# Tuning a helical minibinder against a cupredoxin-domain protein

The starting design was a helical minibinder of 94 residues, set against the strands and loops of a cupredoxin-domain containing protein from Pseudomonadota.

Target sequence: MARAILLAALLLAAPAPAEEPLPSFRIEMKDGVVTPRRLEVPAGVAFKIEIVNSGATPAEFESLRMRKEKVLSPGAESFVTVRRLSPGDYPFFEEFHLEMDSAHGLIVAKESEGQ

Starting binder: NRRLERFRRRLRRYERLFEQAFDYRFEYYRRRLGLSDERDVLRALIREVEFKIRRWFDDDDDDDDDDDDDEDDFEQRAQLYAQRDLVLRYYRRA

In silico complex, binder last:
């Protein structure tokens, strides 16, 4: 019997998975006013938050529980990426306007319900 | 060393950003803390940044808050170190 080993199976190129784009969310900061004040994000998966400073003064996005901050000059746009959050509440604020209630917001990480 | 050079480039970029906002940030903190001496404000800013660096990166095994040990820690570290370096420069001159 021929000892022809089926080496052809070893030559099949593994499919290269395409990376999915990260879910993306947006927060605007304008001279002490953050928008939205409440942002729901998926728990347990990576995502991106786009951040824009549309005000006339410097602004700094900060969430202590997420351990993320981003400083932006007037008119600038940037982002932070978040690897994963446990379900729960993640306060954020614009650090240069802490005395204003409008400078505080809440990111809520929610589990995907099996779907 | 390519990794070290990448970090230094990121650091300089963040320093420029923080420098653009430095006067505003200094005055905001001065009012918020109720301090009148420039060196006292700068010292408080240094302590705040050093506290964040320790808390966000020098915790034990893992933080209990969330799992965020990813490559974005590099970006957060660069921002905090740039803030510290900038404030230290101003403090040395004061």
């Amino acid at each position: 019997m021929a000892r022809a080993i089926l080496l052809a199976a070893l030559l099949l190129a593994a499919p290269a998975p395409a990376e999915e784009p990260l879910p993306s969310f947006r927060i605007e900061m304008k001279d002490g006013v953050v928008t939205p004040r409440r942002l729901e994000v998926p728990a347990g998966v990576a995502f991106k938050i786009e951040i824009v400073n549309s005000g006339a003064t410097p602004a700094e996005f900060e969430s202590l529980r997420m351990r993320k901050e981003k400083v932006l000059s007037p008119g600038a746009e940037s982002f932070v990426t978040v690897r994963r959050l446990s379900p729960g509440d993640y306060p954020f604020f614009e650090e240069f306007h802490l005395e204003m209630d409008s400078a505080h917001g809440l990111i809520v990480a929610k589990e995907s319900e099996g779907q | 060393n390519r990794r070290l050079e990448r970090f230094r480039r990121r650091l300089r970029r963040y320093e420029r950003l923080f420098e653009q906002a430095f006067d505003y940030r200094f005055e905001y903190y001065r009012r918020r803390l109720g301090l009148s001496d420039e060196r006292d404000v700068l010292r408080a800013l240094i302590r705040e940044v050093e506290f964040k660096i320790r808390r966000w990166f020098d915790d034990d095994d893992d933080d209990d808050d969330d799992d965020d040990d990813d490559e974005d820690d590099f970006e957060q570290r660069a921002q905090l170190y740039a803030q510290r370096d900038l404030v230290l420069r101003y403090y040395r001159r004061a």

All structures and effects on binding described here were computed predictions, and none was measured.

The binder's helix 1 lay across the target's Pro58, Val71 and Phe96. From helix 2, Lys52 formed salt bridges with the target's Glu62 and Glu69, while Trp56 rested against its Arg67, Lys68 and Glu69. Helix 4 met that same strand, with Gln76 and Gln79 hydrogen bonding to its backbone. Each design was built on the best one so far, called the current lead.

## Phe18 to Thr

Introducing Phe18 to Thr gave looser predicted binding. In helix 1, the phenylalanine had leaned on the target's Val71, whereas threonine found no lasting partner. A small polar side chain probably could not cover this hydrophobic spot. The starting design remained the current lead.

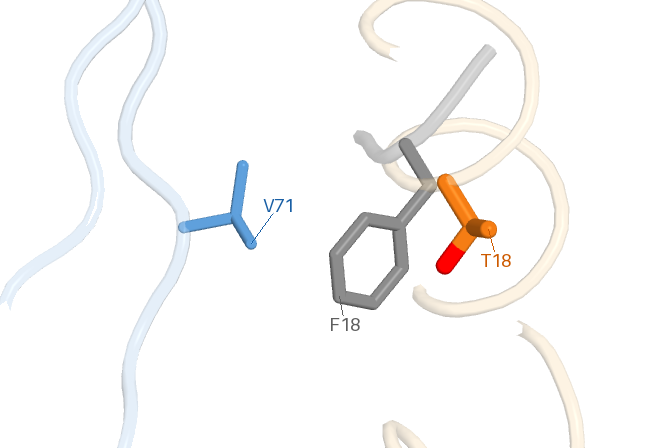
Phe18 to Thr beside the target's Val71, with the old side chain in gray, the new one in orange and target residues in blue. Here and below, any dashes link polar atoms that lie close in one sampled model; some don't hold up in repeat predictions, and the text doesn't count them.

## Tyr24 to Trp and Gln83 to Asn

With Tyr24 to Trp and Gln83 to Asn, the design roughly matched the current lead in predicted binding. The larger ring in helix 1 kept the target's Pro58 and Phe96, left Thr57 and reached Val71 and Ser73 as the binder shifted. In helix 4, the shorter Asn83 lost a hydrogen bond to the target's Glu69. Gains and losses may have cancelled, and neither replacement was kept.

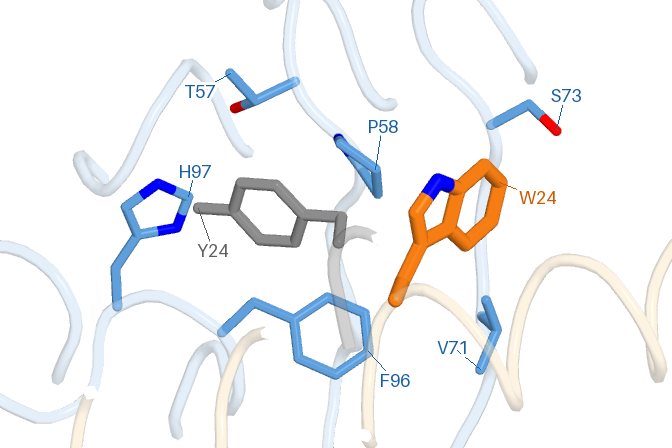
Tyr24 to Trp among the target's Thr57, Pro58, Val71, Ser73, Phe96 and His97.

## Arg55 to Val

Modelling Arg55 to Val suggested better binding to the target. The arginine in helix 2 had only grazed the target's Arg67, while the valine hydrogen bonded to that residue through its own backbone. Removing a positive charge beside another may have let the helix settle closer. This design became the current lead.

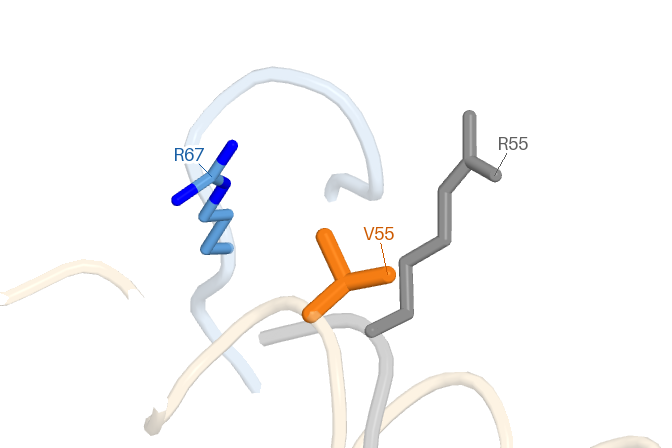
Arg55 to Val next to the target's Arg67.

## Tyr24 to Arg and Trp56 to Tyr

The binder bearing Tyr24 to Arg and Trp56 to Tyr was predicted to outperform the current lead. Arg24 preserved the tyrosine's packing against the target's Phe96 and His97 and added a salt bridge to Glu99. Tyr56 stayed on the target's Leu64 and Arg67, gave up Lys68 and Glu69, and hydrogen bonded to Glu62.

Each new side chain thus combined packing with a polar bond to a glutamate. Either or both could explain the gain, and both were carried forward with Val55.

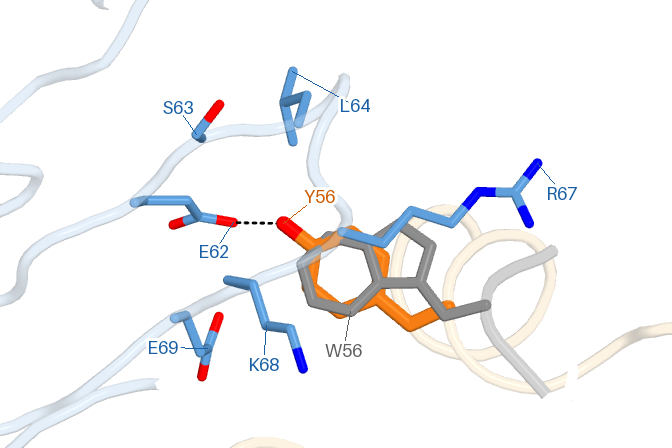
Trp56 to Tyr with the target's Glu62, Ser63, Leu64, Arg67, Lys68 and Glu69.

## Arg24 to Ser and Asp67 to Tyr

After Arg24 to Ser and Asp67 to Tyr, predicted binding was worse than that of the current lead. Serine hydrogen bonded to the backbone of the target's Phe96 but lost the arginine's packing and salt bridge. The binder's Tyr67, in helix 3, merely brushed the target's Thr81. The losses at position 24 seem the likelier cause, and the pair was dropped.

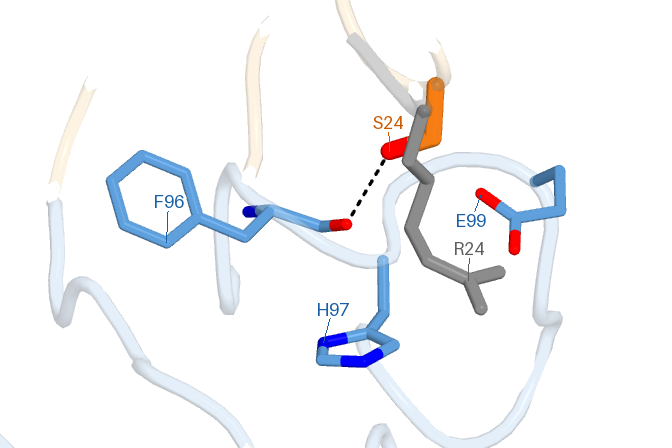
Arg24 to Ser beside the target's Phe96, His97 and Glu99.

## Arg13 to His and Tyr28 to Arg

Bringing Arg13 to His and Tyr28 to Arg into helix 1 loosened predicted binding. His13 hardly reached the target's Ser73. Arg28 stayed against the target's Leu98 but exchanged packing on Glu99 for a salt bridge to Glu95. Meanwhile, the binder's Lys52 lost its own bridge to that glutamate, so the new pairing may simply have displaced an existing one. Neither replacement was retained.

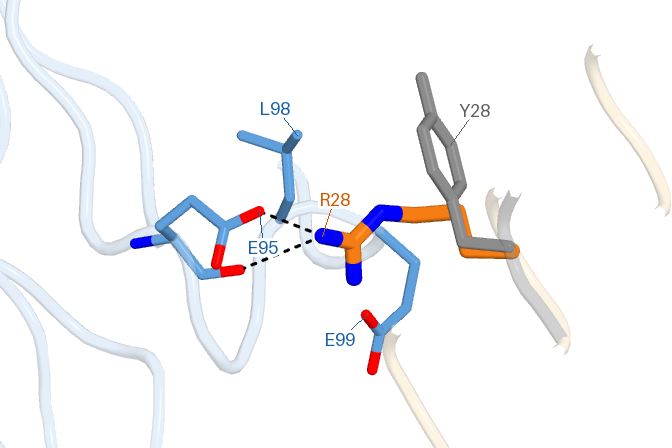
Tyr28 to Arg near the target's Glu95, Leu98 and Glu99, with the old binder laid onto the new pose.

## Tyr29 to Trp

The replacement Tyr29 to Trp left the design about level with the current lead in the predictions. Both rings reached from helix 1 to the target's Leu98, but tryptophan lacked the tyrosine's hydrogen bond to Glu95. That bond apparently mattered little as long as a ring remained. Tyr29 stayed.

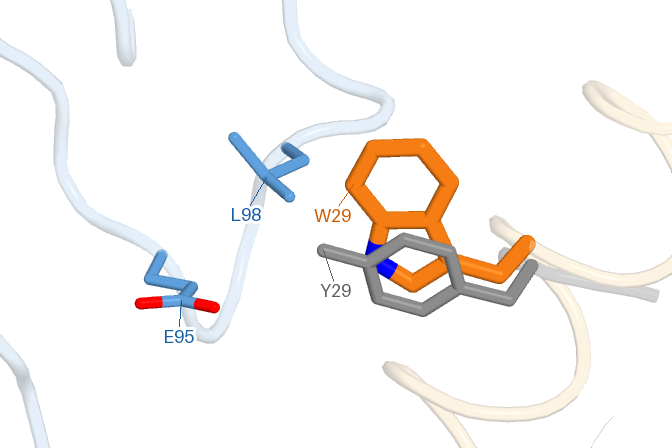
Tyr29 to Trp with the target's Glu95 and Leu98.

## Tyr28 to Glu

The prediction for Tyr28 to Glu pointed to far poorer binding. Glutamate still touched the target's Leu98 and Glu99, so its contacts alone did not explain the drop. A plausible reading is that it both removed a broad ring and put negative charge near the target's Glu95 and Glu99. That would fit the milder setback in the design containing Arg28. Tyr28 was kept.

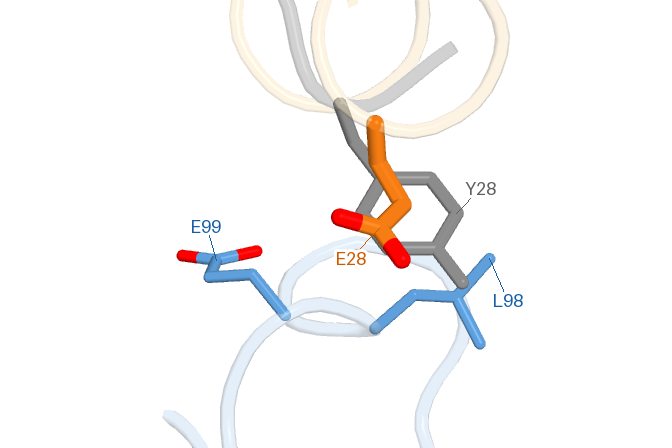
Tyr28 to Glu against the target's Leu98 and Glu99.

## Lys52 to Glu

The binder carrying Lys52 to Glu fell far short of the current lead in predicted binding. From helix 2, lysine had bridged to the target's Glu62 and Glu95 and lain against Leu64. Glutamate instead faced like charges on the target's Glu62, Glu69 and Glu95, and the binder's Gln76 lost its hydrogen bonds to the target backbone. Repulsion in this acidic cluster is the likely explanation, and Lys52 stayed.

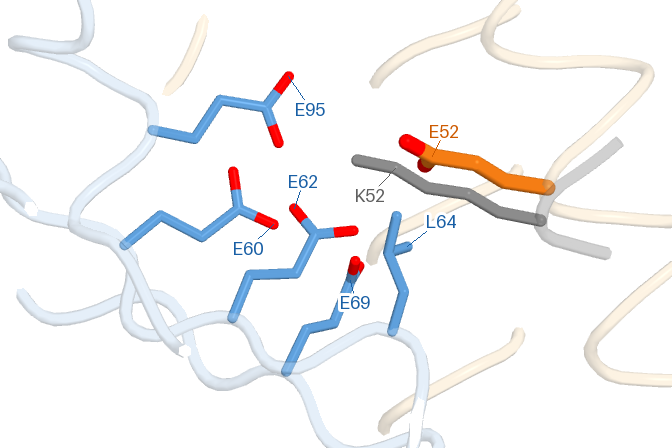
Lys52 to Glu amid the target's Glu60, Glu62, Leu64, Glu69 and Glu95.

## Leu17 to Val and Glu75 to Leu

Following Leu17 to Val and Glu75 to Leu, computed binding was far worse than that of the current lead. The shorter valine held the target's Pro58 and Val71 but lost Ser73, and its helix 1 neighbours Phe18 and Gln20 lost packing too. In helix 4, Glu75 had skimmed the target's Lys70, while leucine made no stable contact. A loosened helix 1, a lost charge attraction or both could be responsible. The pair was discarded.

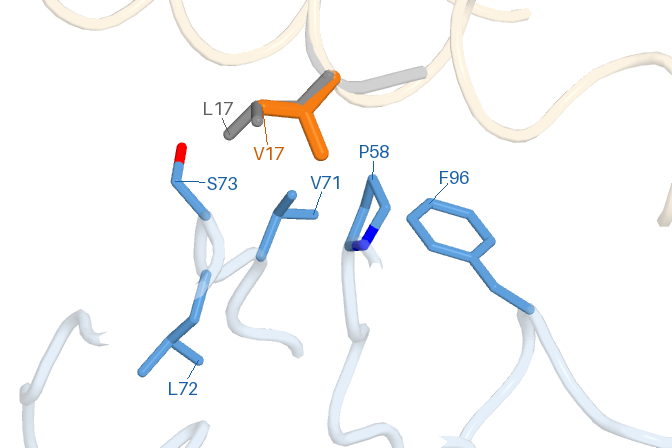
Leu17 to Val with the target's Pro58, Val71, Leu72, Ser73 and Phe96.

## Arg24 to His and Val55 to Ile

Once Arg24 to His and Val55 to Ile were introduced, modelled binding weakened. Histidine reached the target's Glu99 with a hydrogen bond in place of the salt bridge, and no longer lay on Phe96 or His97. The bulkier Ile55 made only glancing contact with the target's Arg67, where valine had packed. Either loss may have counted, and the current lead stood.

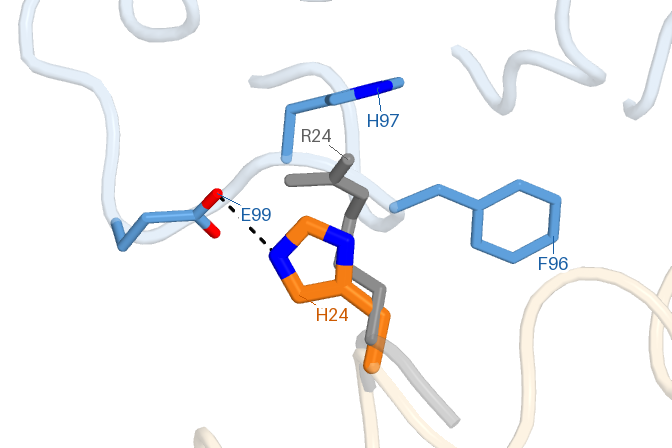
Arg24 to His near the target's Phe96, His97 and Glu99.

## Tyr29 to Glu and Leu80 to Pro

The combination of Tyr29 to Glu and Leu80 to Pro ranked below the current lead in predicted binding. Glu29 lost the tyrosine's contacts with the target's Glu95 and Leu98, and Pro80 kept little of the leucine's contact with the target's Glu69. An acid near an acidic surface and a proline inside helix 4 are both plausible liabilities. Neither went forward.

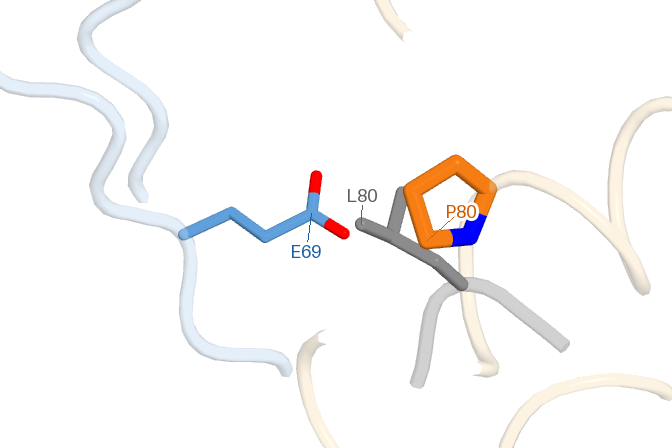
Leu80 to Pro beside the target's Glu69.

## Asp64 to Glu

Modelling Asp64 to Glu suggested essentially unchanged binding. This binder loop residue had been in marginal contact with the target's Arg83, and glutamate had no consistent partner. Keeping the same charge at the edge of the interface probably altered little. Asp64 remained.

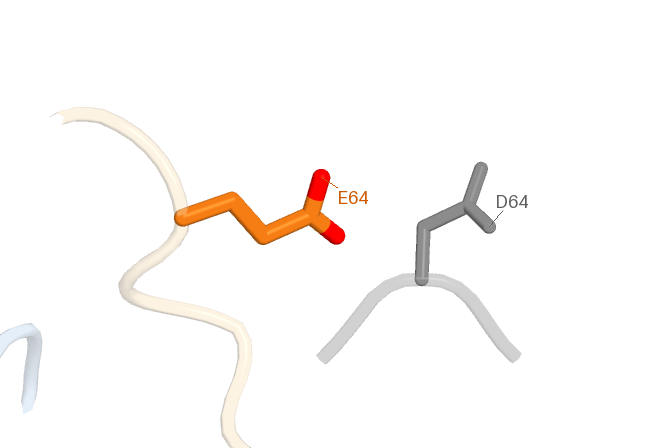
Asp64 to Glu, with the old binder laid onto the new pose and no target residue close enough to draw.

## Leu17 to Phe and Tyr56 to Trp

The binder with Leu17 to Phe and Tyr56 to Trp was predicted to underperform the current lead. Phe17 kept the leucine's partners and added the target's Phe96, although the binder's Gln20 came off the target's Pro58. Restoring Trp56 traded the target's Leu64 and the hydrogen bond to Glu62 for packing on Lys68 and Glu69. This fits a preference for tyrosine at 56, though crowding at 17 could also have contributed. Both were set aside.

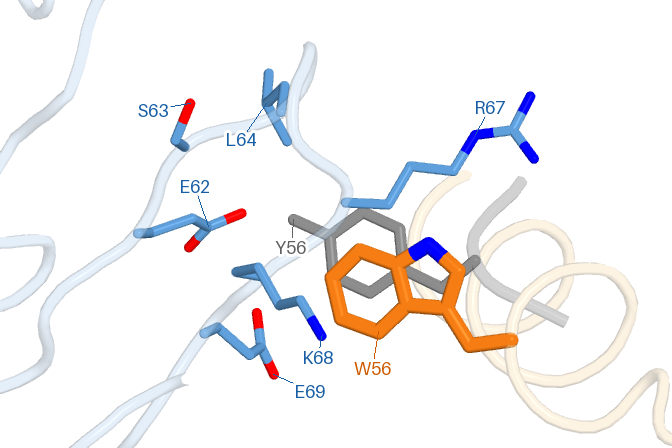
Tyr56 to Trp with the target's Glu62, Ser63, Leu64, Arg67, Lys68 and Glu69.

## Phe18 to Tyr and Arg25 to Gln

After Phe18 to Tyr and Arg25 to Gln, predicted binding was better than that of the current lead. Tyr18 kept the ring's packing on the target's Glu60, Val71 and Phe96 and added a hydrogen bond to Glu60. Further along helix 1, Gln25 stayed on the target's Phe96 but surrendered a salt bridge to Glu95.

The added hydroxyl is an appealing explanation, although neither replacement was tested alone. Both entered the current lead.

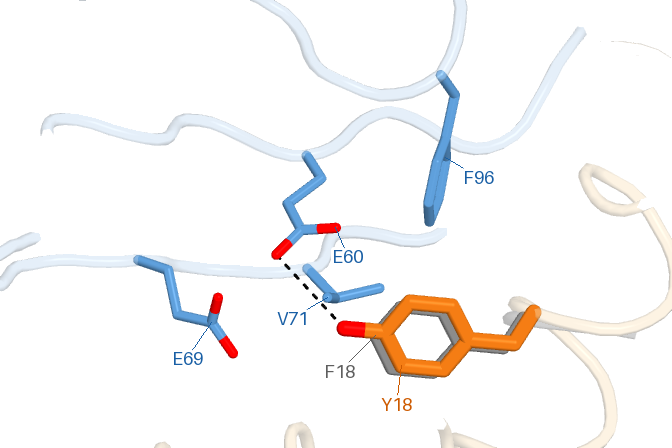
Phe18 to Tyr among the target's Glu60, Glu69, Val71 and Phe96.

## Arg24 to Glu and Leu80 to Asn

Introducing Arg24 to Glu and Leu80 to Asn led to looser computed binding. Glu24 lost the salt bridge to the target's Glu99 and scarcely met Phe96 and His97, perhaps because the acidic loop repelled it. In helix 4, Asn80 swapped packing on the target's Glu69 for a hydrogen bond. The current lead was unchanged.

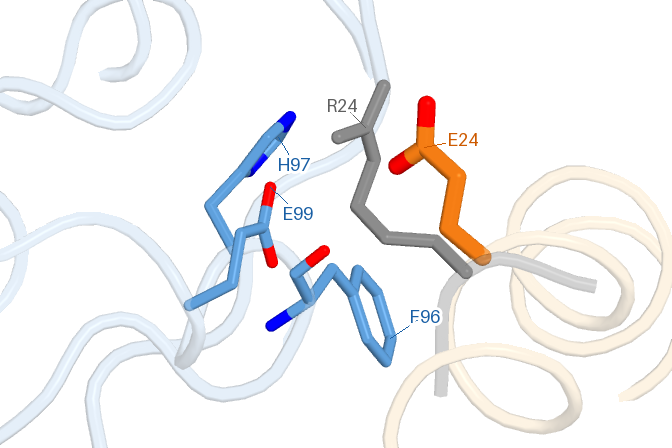
Arg24 to Glu beside the target's Phe96, His97 and Glu99.

## Arg24 to Trp and Val55 to Thr

Together, Arg24 to Trp and Val55 to Thr placed the design far behind the current lead in predicted binding. Tryptophan lost the target's His97 and Glu99 and only brushed Phe96. Thr55 replaced packing on the target's Arg67 with a backbone hydrogen bond. Trp24 had seemed tolerable earlier in place of tyrosine, but here it cost a salt bridge, which may partly explain the difference. Neither replacement was kept.

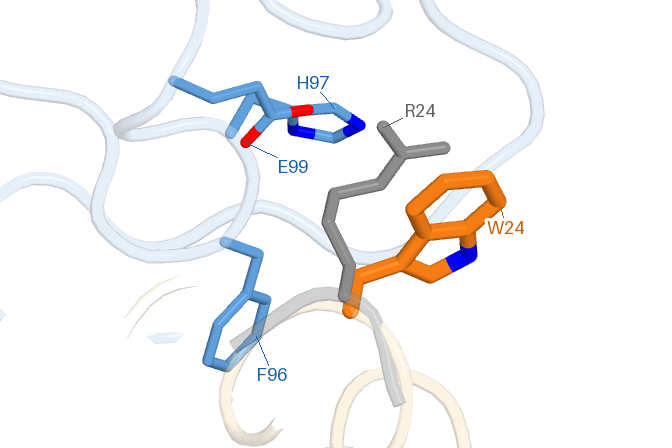
Arg24 to Trp with the target's Phe96, His97 and Glu99.

## The final design

The best design combined Phe18 to Tyr, Tyr24 to Arg, Arg25 to Gln, Arg55 to Val and Trp56 to Tyr. Its predicted binding was far better than that of the starting design, and its interface was modelled with confidence.

Final binder: NRRLERFRRRLRRYERLYEQAFDRQFEYYRRRLGLSDERDVLRALIREVEFKIRVYFDDDDDDDDDDDDDEDDFEQRAQLYAQRDLVLRYYRRA

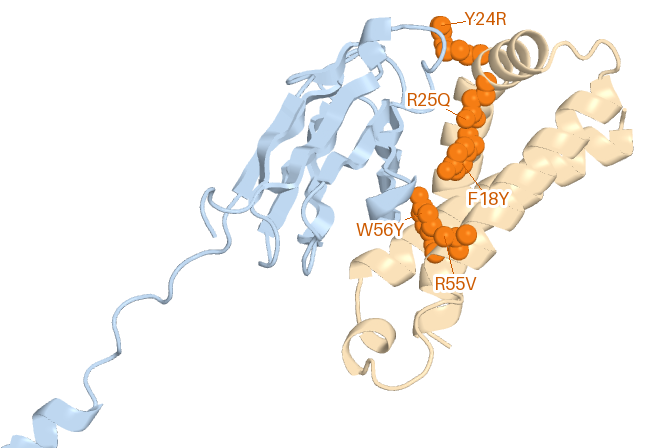
The final complex, with the target in pale blue, the binder in pale orange and the side chains that differ from the start as orange spheres.

## What this target wants from a binder

The predictions favored positive charges and hydrogen bond donors placed at the target's glutamates. The clearest case was the binder's Lys52, which finished paired with the target's Glu62, Glu69 and Glu95. Arg24 reached the target's Glu99 while lying along Phe96 and His97, and every design that replaced it fared worse, though each carried a second change. Tyrosines at binder positions 18 and 56, each introduced in a pair, joined packing with hydrogen bonds to the target's Glu60 and Glu62, respectively.

Around those anchors, the favored designs kept Leu17 over the target's Pro58 and Val71, Tyr28 on its Leu98 and Glu99, and Gln76 and Gln79 along its strand backbone. Positive charge was not welcome everywhere: beside the target's Arg67, binder position 55 did better with valine than arginine.

The predictions argued most clearly against glutamate at binder positions 28 and 52, and also against a small polar residue at 18. Shortening Leu17 and placing proline at 80 looked unfavorable too, with the caveat that both were tried only in pairs.